# Editing a nanobody against a VOC family protein

The target is a VOC family protein from Actinomycetota, and the sequence used here may be a single domain of it.

Target sequence: MRVELRALRLADPPERWEALGFDVSDASCDLGGVRLQLGARGSGITGWTLSGIAVGTREIDGLETEVAGEVSPPEAATHPNGALAVDHVVVTTPDFERTATALDVAGMSLRRVVERRDGGRMGFRRLGPAILELVETKDGPSGPARFWGLVVVVDDLHALAGRLGEQLASIRDAVQPGRRIATLRASAGLGEAVAFISPERH

The binder is a nanobody of 117 residues, starting as: EVQLVESGGGLVQTGGSLRLSCTASGSISDFNYMGWYRQVPGTQYELVAGIFSNGSTDYEDSVKGRFTISRDNAKNTLYLQMNSLKPEDTGMYYCAGLYLGSEDDSWGQGTQVTVSS

Here is the predicted structure of the unmutated complex.
Amino acid sequence: MRVELRALRLADPPERWEALGFDVSDASCDLGGVRLQLGARGSGITGWTLSGIAVGTREIDGLETEVAGEVSPPEAATHPNGALAVDHVVVTTPDFERTATALDVAGMSLRRVVERRDGGRMGFRRLGPAILELVETKDGPSGPARFWGLVVVVDDLHALAGRLGEQLASIRDAVQPGRRIATLRASAGLGEAVAFISPERH
Amino acid sequence: EVQLVESGGGLVQTGGSLRLSCTASGSISDFNYMGWYRQVPGTQYELVAGIFSNGSTDYEDSVKGRFTISRDNAKNTLYLQMNSLKPEDTGMYYCAGLYLGSEDDSWGQGTQVTVSS
Repeated sequence: MRVELRALRLADPPERWEALGFDVSDASCDLGGVRLQLGARGSGITGWTLSGIAVGTREIDGLETEVAGEVSPPEAATHPNGALAVDHVVVTTPDFERTATALDVAGMSLRRVVERRDGGRMGFRRLGPAILELVETKDGPSGPARFWGLVVVVDDLHALAGRLGEQLASIRDAVQPGRRIATLRASAGLGEAVAFISPERH
Repeated sequence: EVQLVESGGGLVQTGGSLRLSCTASGSISDFNYMGWYRQVPGTQYELVAGIFSNGSTDYEDSVKGRFTISRDNAKNTLYLQMNSLKPEDTGMYYCAGLYLGSEDDSWGQGTQVTVSS
């Protein structure tokens, strides 16, 4: 059974996501089979919901985890800002091997690992509609894995730039050939890092 | 692509201070994380201090309390204030910017810091 990302819990107030042009209903924002559950207590991304993992799983190396029961995937939602899907959820860890092992035990073996210039590693695993990206924080303090942010696919990144103005950083080439990406600036007031990426070739 | 240029390195006596600057050709608010790294030739890079876009900071244990990372988005500049310098702080200091969801990063050319006895 394949492990899939079903939801992310975010502490951001729903109105901040609405202000960025997302369609929000009942404190939820649906992005291509992943539900963002807004208004959670805490800061940033506070947890995730996975299907295809062992019932009763409560955490994976400190990442607060819920197991999806028998629930329908979110319907595709139309967003005024053109958002389509979650492309990546990004997790940091001070101990790459420990976190990678915990993910493997949960059925989420990393499929690709690369090394950055600083010797830190990045690992990747598809979780249904989205990709898990694990980033090693070399020389950071000991501690659990933590959610850093997410990358959202948007149908027209230039139109988004027009809508968001100064809240969106300059559009640049993504590492994937043919894709473009832009960072959402901290001035947008979200508690987690967010970036917007153009679709894969369409 | 954003270019990063470090300045402010030099020779300083033990116990002295230096302030490093890293000026970007574009907006530093485009990066989700920026950091100062140091290297003695033939060794691995070592993160010295980093700052997330939300203002959270990380420091290597040996510099905690002596070094302070900060940024000025209006001037597109990242700073490292280095106080109480020790000979073991000697090295080439690099400014780097990282993006969420990208394998690429931007690195400067480095600025030399030399701390004499």

The site lies mostly on strands. It offers hydrophobic side chains, including V90, M122, F124, W148 and V151, along with the arginines R112, R116, R117, R172 and R185. Numbering is sequential along each chain and follows no antibody scheme.

All structures and binding outcomes described here come from computation, not measurement. Each trial edits the best design so far, called the incumbent, and is compared with it. Edits always refer to the binder.

## Trial 1: Y99P

Y99P, in CDR3, is predicted to be strongly deleterious. The original tyrosine rests against target R172, whereas the proline variant cannot be placed reliably. Proline removes the ring and restricts the backbone, and either could unsettle the loop.

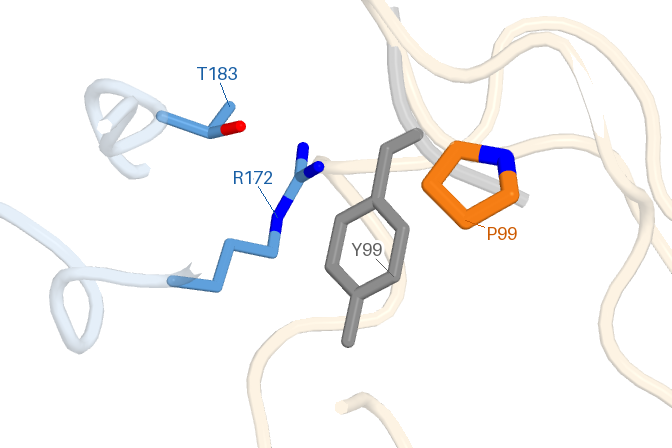
Y99P beside target R172 and T183, with the old side chain gray, the new one orange and target residues blue. The close-ups each come from a single predicted structure, whose polar contacts are dashed; the text goes by what most predictions agree on, which may be fewer bonds.

## Trial 2: S27A/F52M/Y99M

S27A/F52M/Y99M, with an edit in each CDR, is inferior by the score. Each position keeps its target partner: A27 grazes R185, M52 meets W148 and M99 meets R172.

Elsewhere, binder L100 gains a backbone hydrogen bond to target R172, and binder D105 forms a salt bridge with target R116 while approaching the like-charged D118. Binder E103 and D104 lose contact with target M122 and V175, respectively. No single edit can be blamed for this mixed exchange.

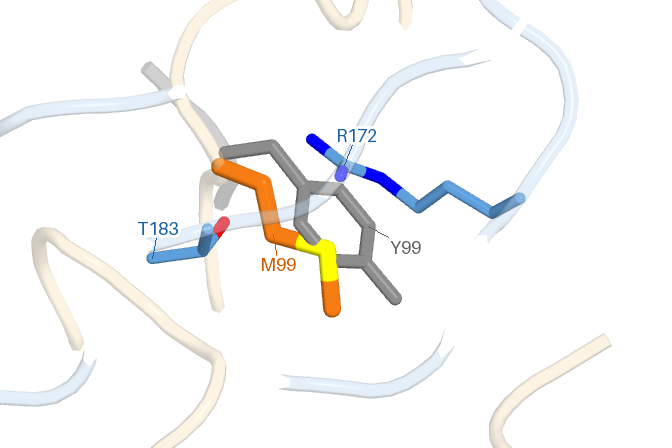
Y99M with target R172 and T183.

## Trial 3: Y99E

With Y99E alone, predicted binding is reduced. A glutamate might seem a natural partner for target R172, which the tyrosine touches, but the model finds no dependable arrangement for this variant. A nearby opposite charge does not guarantee a useful salt bridge.

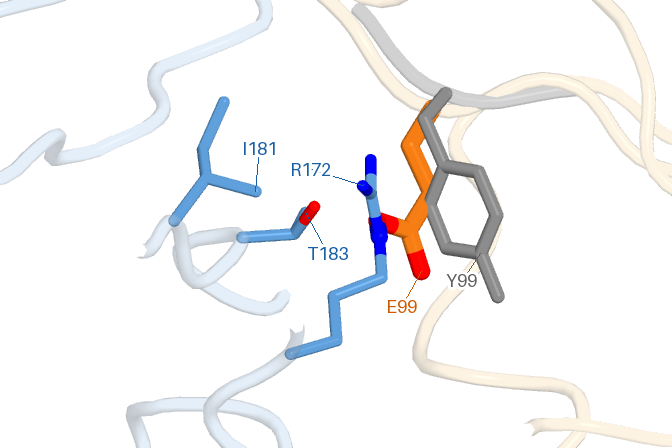
Y99E with target R172, I181 and T183.

## Trial 4: S27D/D30K/Y99F

S27D/D30K/Y99F is far less likely to bind, by the model. In the incumbent, CDR1 residue D30 touches target A169, makes a backbone hydrogen bond with T183 and forms a salt bridge with R185. Lysine would put a positive charge by that arginine. This is a plausible cause, though the variant's placement is uncertain and the other edits may contribute.

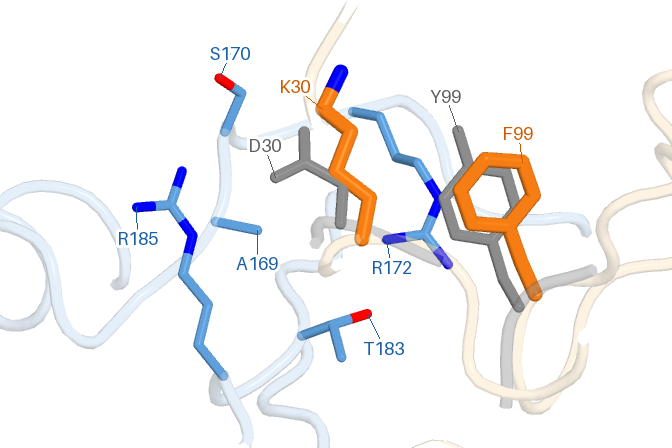
D30K and Y99F with target A169, R172, T183 and R185.

## Trial 5: S29T/D30K/G101S

Predicted binding is greatly reduced by S29T/D30K/G101S. The charge reversal returns, now with a change to binder S29, which hydrogen-bonds to the same target R185. In CDR3, G101 only skims target V90, E133 and V151, and a serine there might crowd them. Without a trustworthy complex or separate edits, these effects cannot be untangled.

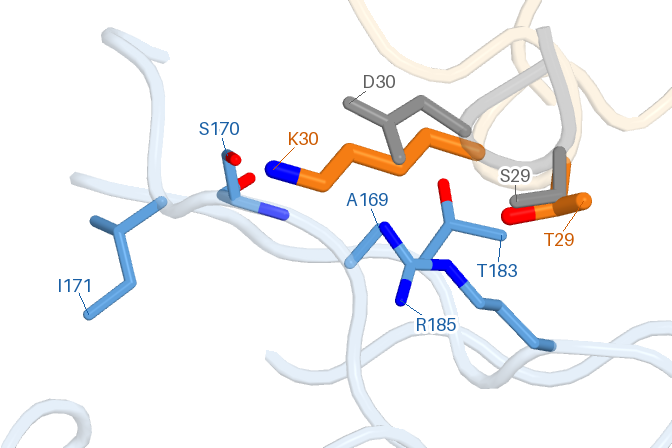
D30K and S29T, overlaid on the earlier design's pose, with target A169, T183 and R185.

## Trial 6: D30N

D30N is far inferior by the score. Asparagine keeps roughly the shape of aspartate but lacks the charge that pairs with target R185, and the variant has no reliable docking position. So large a response to so modest an edit suggests that the salt bridge matters, which also fits both trials containing D30K.

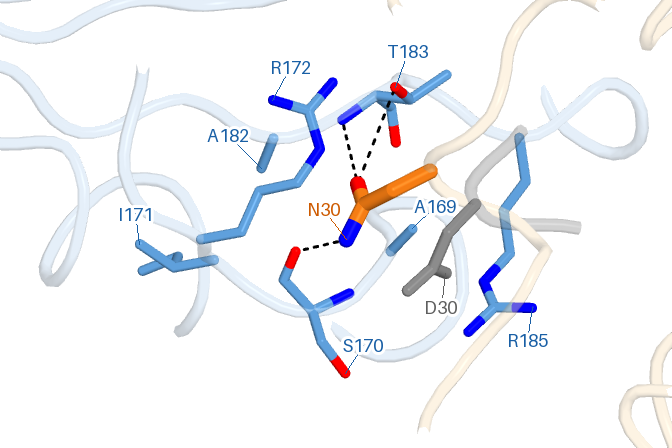
D30N with target A169, S170, T183 and R185.

## Trial 7: E103F

E103F, in CDR3, is predicted to be highly deleterious. The glutamate forms a salt bridge with target R112 while lying against V114, M122 and F124. Phenylalanine might suit those hydrophobic neighbours, yet no convincing complex emerges. The lost charge is a likely reason, and the added bulk may play a part.

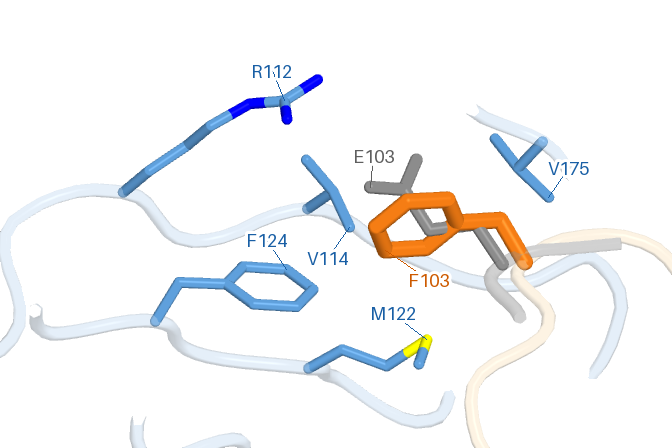
E103F with target R112, V114, M122 and F124.

## Trial 8: F52M/Y99W

F52M/Y99W makes the nanobody much less likely to bind, by the model. The edits replace the rings that meet target W148 and R172, and the new contacts cannot be established. F52M still allows a defined complex in trial 2, so suspicion falls on the bulky tryptophan, although it is not tested alone.

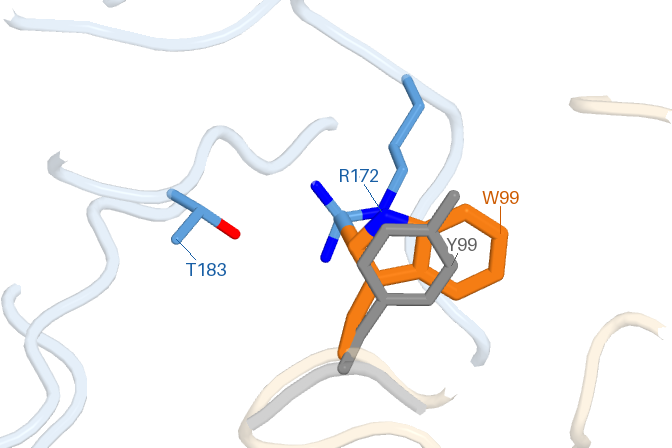
Y99W with target R172 and T183.

## Trial 9: L100Y

L100Y sharply reduces predicted binding. This CDR3 leucine nestles among target V90, W148, G149, L150, V151, A193 and V194, a largely nonpolar patch. Tyrosine is longer and ends in a polar hydroxyl, so it probably fits poorly, and the model cannot seat the variant with confidence.

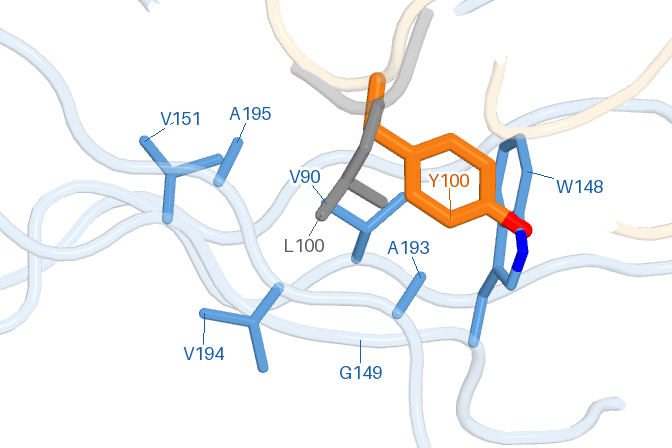
L100Y, overlaid on the earlier design's pose, with target V90, W148, V151, A193 and V194.

## Trial 10: N54D/L98F/Y99P

By the score, N54D/L98F/Y99P is far inferior. Before the edits, N54 in CDR2 only brushes target G191, and L98 in CDR3 has no consistent partner. Afterwards, the binding geometry is unresolved. Y99P causes a large loss by itself, so this trial says little about its companions.

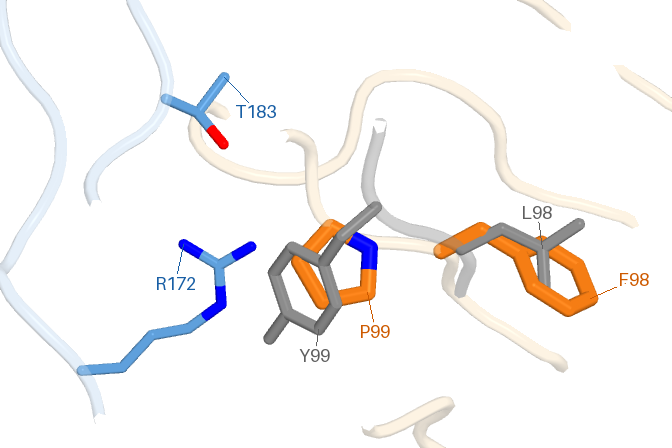
L98F and Y99P, overlaid on the earlier design's pose, with target R172 and T183.

## Trial 11: E103I

With E103I, predicted binding is greatly reduced, and the starting design remains the incumbent. Isoleucine cannot reproduce the salt bridge to target R112, and the variant finds no clear placement. Hydrophobic residues of different shapes have now fared badly here, which points to charge more than size.

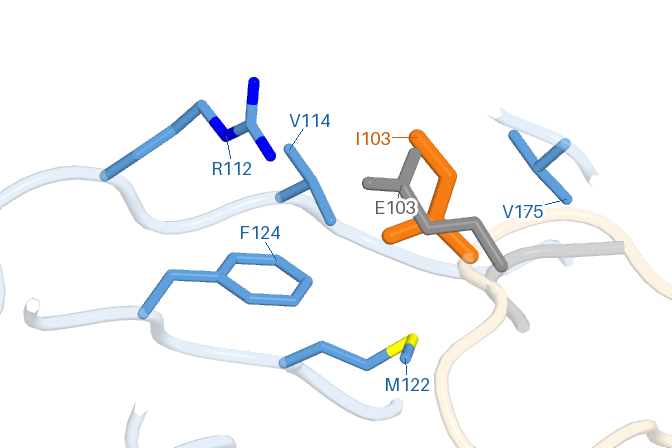
E103I with target R112, V114, M122 and F124.

## Trial 12: D105F

D105F, in CDR3, is predicted to be beneficial and is carried forward. The aspartate has no steady partner, whereas the phenylalanine lies against target R116. Binder D104 also reaches R116, and binder L98 now meets target W148. Contacts from binder E103 to target M122 and from binder D104 to target V175 are lost.

An aromatic ring can rest along an arginine's chain or its flat guanidinium group. The edit may therefore add useful surface at a position that was contributing little.

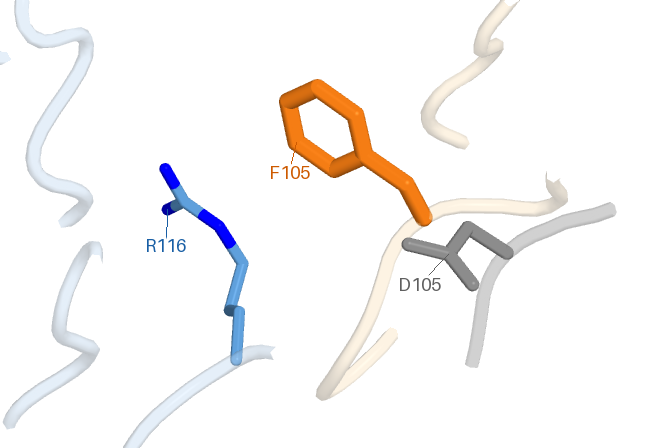
D105F with target R116.

## Trial 13: S29A/F52Y/Y99R

S29A/F52Y/Y99R is superior by the score and becomes the incumbent. Binder S29, which after D105F only grazes target R185, gives way to an alanine in firmer contact. Y52 keeps an aromatic ring against target W148. R99 lies along target R172 despite their like charges, a pairing that does not readily explain the gain.

Binder L100 loses contact with target G149 and L150 but gains a backbone hydrogen bond to R172. That bond may help, although it also appears in the inferior variant of trial 2. The credit belongs to the edits as a set.

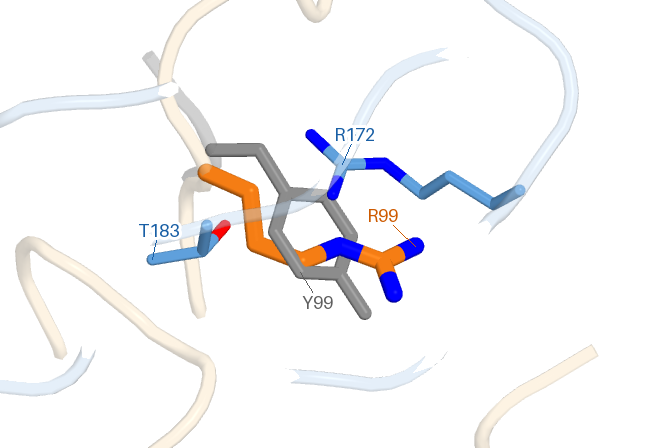
Y99R with target R172 and T183.

## Trial 14: N32I/R99I/L100W

N32I/R99I/L100W is much less likely to bind, by the model. In the incumbent, CDR1 residue N32 touches target W148 and A193, binder R99 meets target R172, and L100 occupies the nonpolar patch. The variant gives no dependable structure for the complex. An oversized residue at 100 would echo L100Y, but the isoleucines may also be costly.

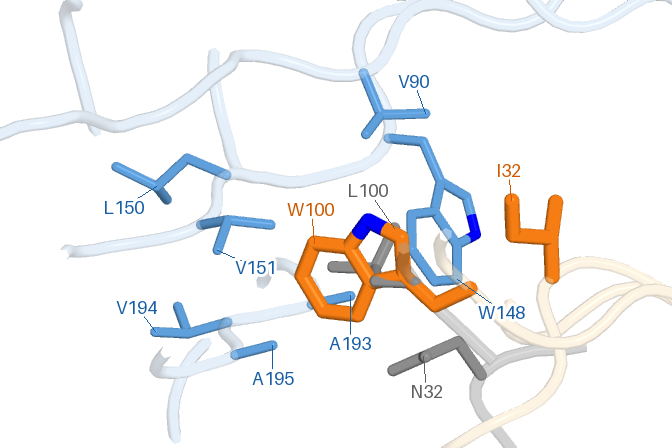
L100W and N32I with target V90, W148, V151 and A193.

## Trial 15: Y33F/S102D

Predicted binding is improved by Y33F/S102D, and both edits are kept. In CDR1, F33 sheds a hydroxyl and stays against target W148. In CDR3, S102 only skims target M122, E133, R172 and V175, whereas D102 forms a salt bridge with R172. A contact between binder L47 and target D139 disappears. The new charge pair is the most evident explanation, though neither edit is isolated.

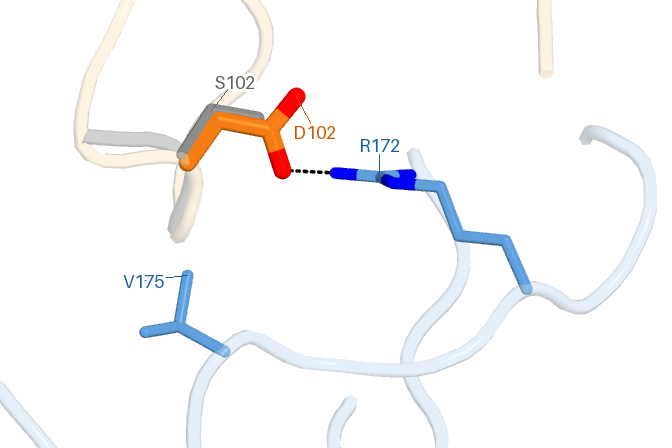
S102D with target R172 and V175.

## Trial 16: L98D/E103G

L98D/E103G is predicted to be strongly deleterious, so the incumbent stands. There, binder L98 rests on target M122 and W148, while binder E103 pairs with target R112 and touches F124 and V175. The variant cannot be positioned reliably. It would bring a charge to a hydrophobic surface and remove a salt bridge, and either could account for the loss.

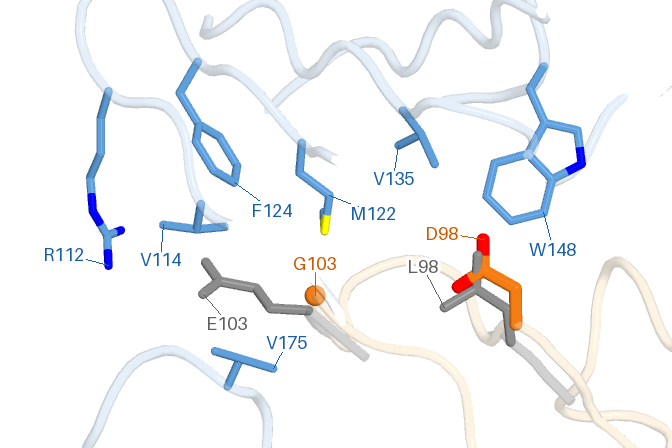
E103G and L98D with target R112, M122, F124 and W148.

## The final design

The best design is the one from trial 15, carrying S29A/Y33F/F52Y/Y99R/S102D/D105F. It is far superior to the start by the score, and its interface is predicted with confidence.

Final sequence: EVQLVESGGGLVQTGGSLRLSCTASGSIADFNFMGWYRQVPGTQYELVAGIYSNGSTDYEDSVKGRFTISRDNAKNTLYLQMNSLKPEDTGMYYCAGLRLGDEDFSWGQGTQVTVSS

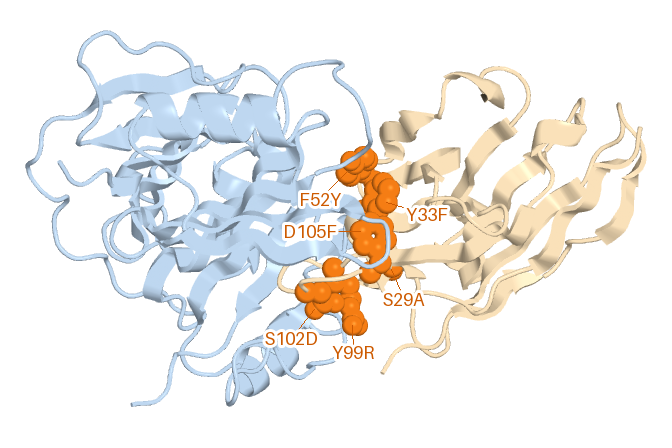
The final complex, with the target pale blue, the binder pale orange and side chains that differ from the start as orange spheres.

## What this target wants from a binder

The predictions favor a hydrophobic centre with well-placed acidic residues around it. Binder position 100 suits leucine, which fits among target V90, W148, V151 and A193 to A195. Binder N32, F33, Y52 and L98 also gather around target W148.

Negative charges are favored at binder 30 and 103, facing target R185 and R112, and single edits support both. Aspartate at 102, facing target R172, looks useful too, though its evidence comes from a paired edit.

Phenylalanine at binder 105, against target R116, is the one gain traced to a single edit. The framework aromatics Y37, Y45 and W107 cover target R117 and D118, but are untested. Binder 99 follows no simple charge rule: glutamate is disfavored, while arginine appears in an improved combination.

The predictions argue against neutralizing or reversing the charge at binder 30, removing it at 103, putting a large aromatic at 100 or placing proline at 99. They favor keeping those anchors and seeking new contacts from CDR3 positions that make little contact to begin with.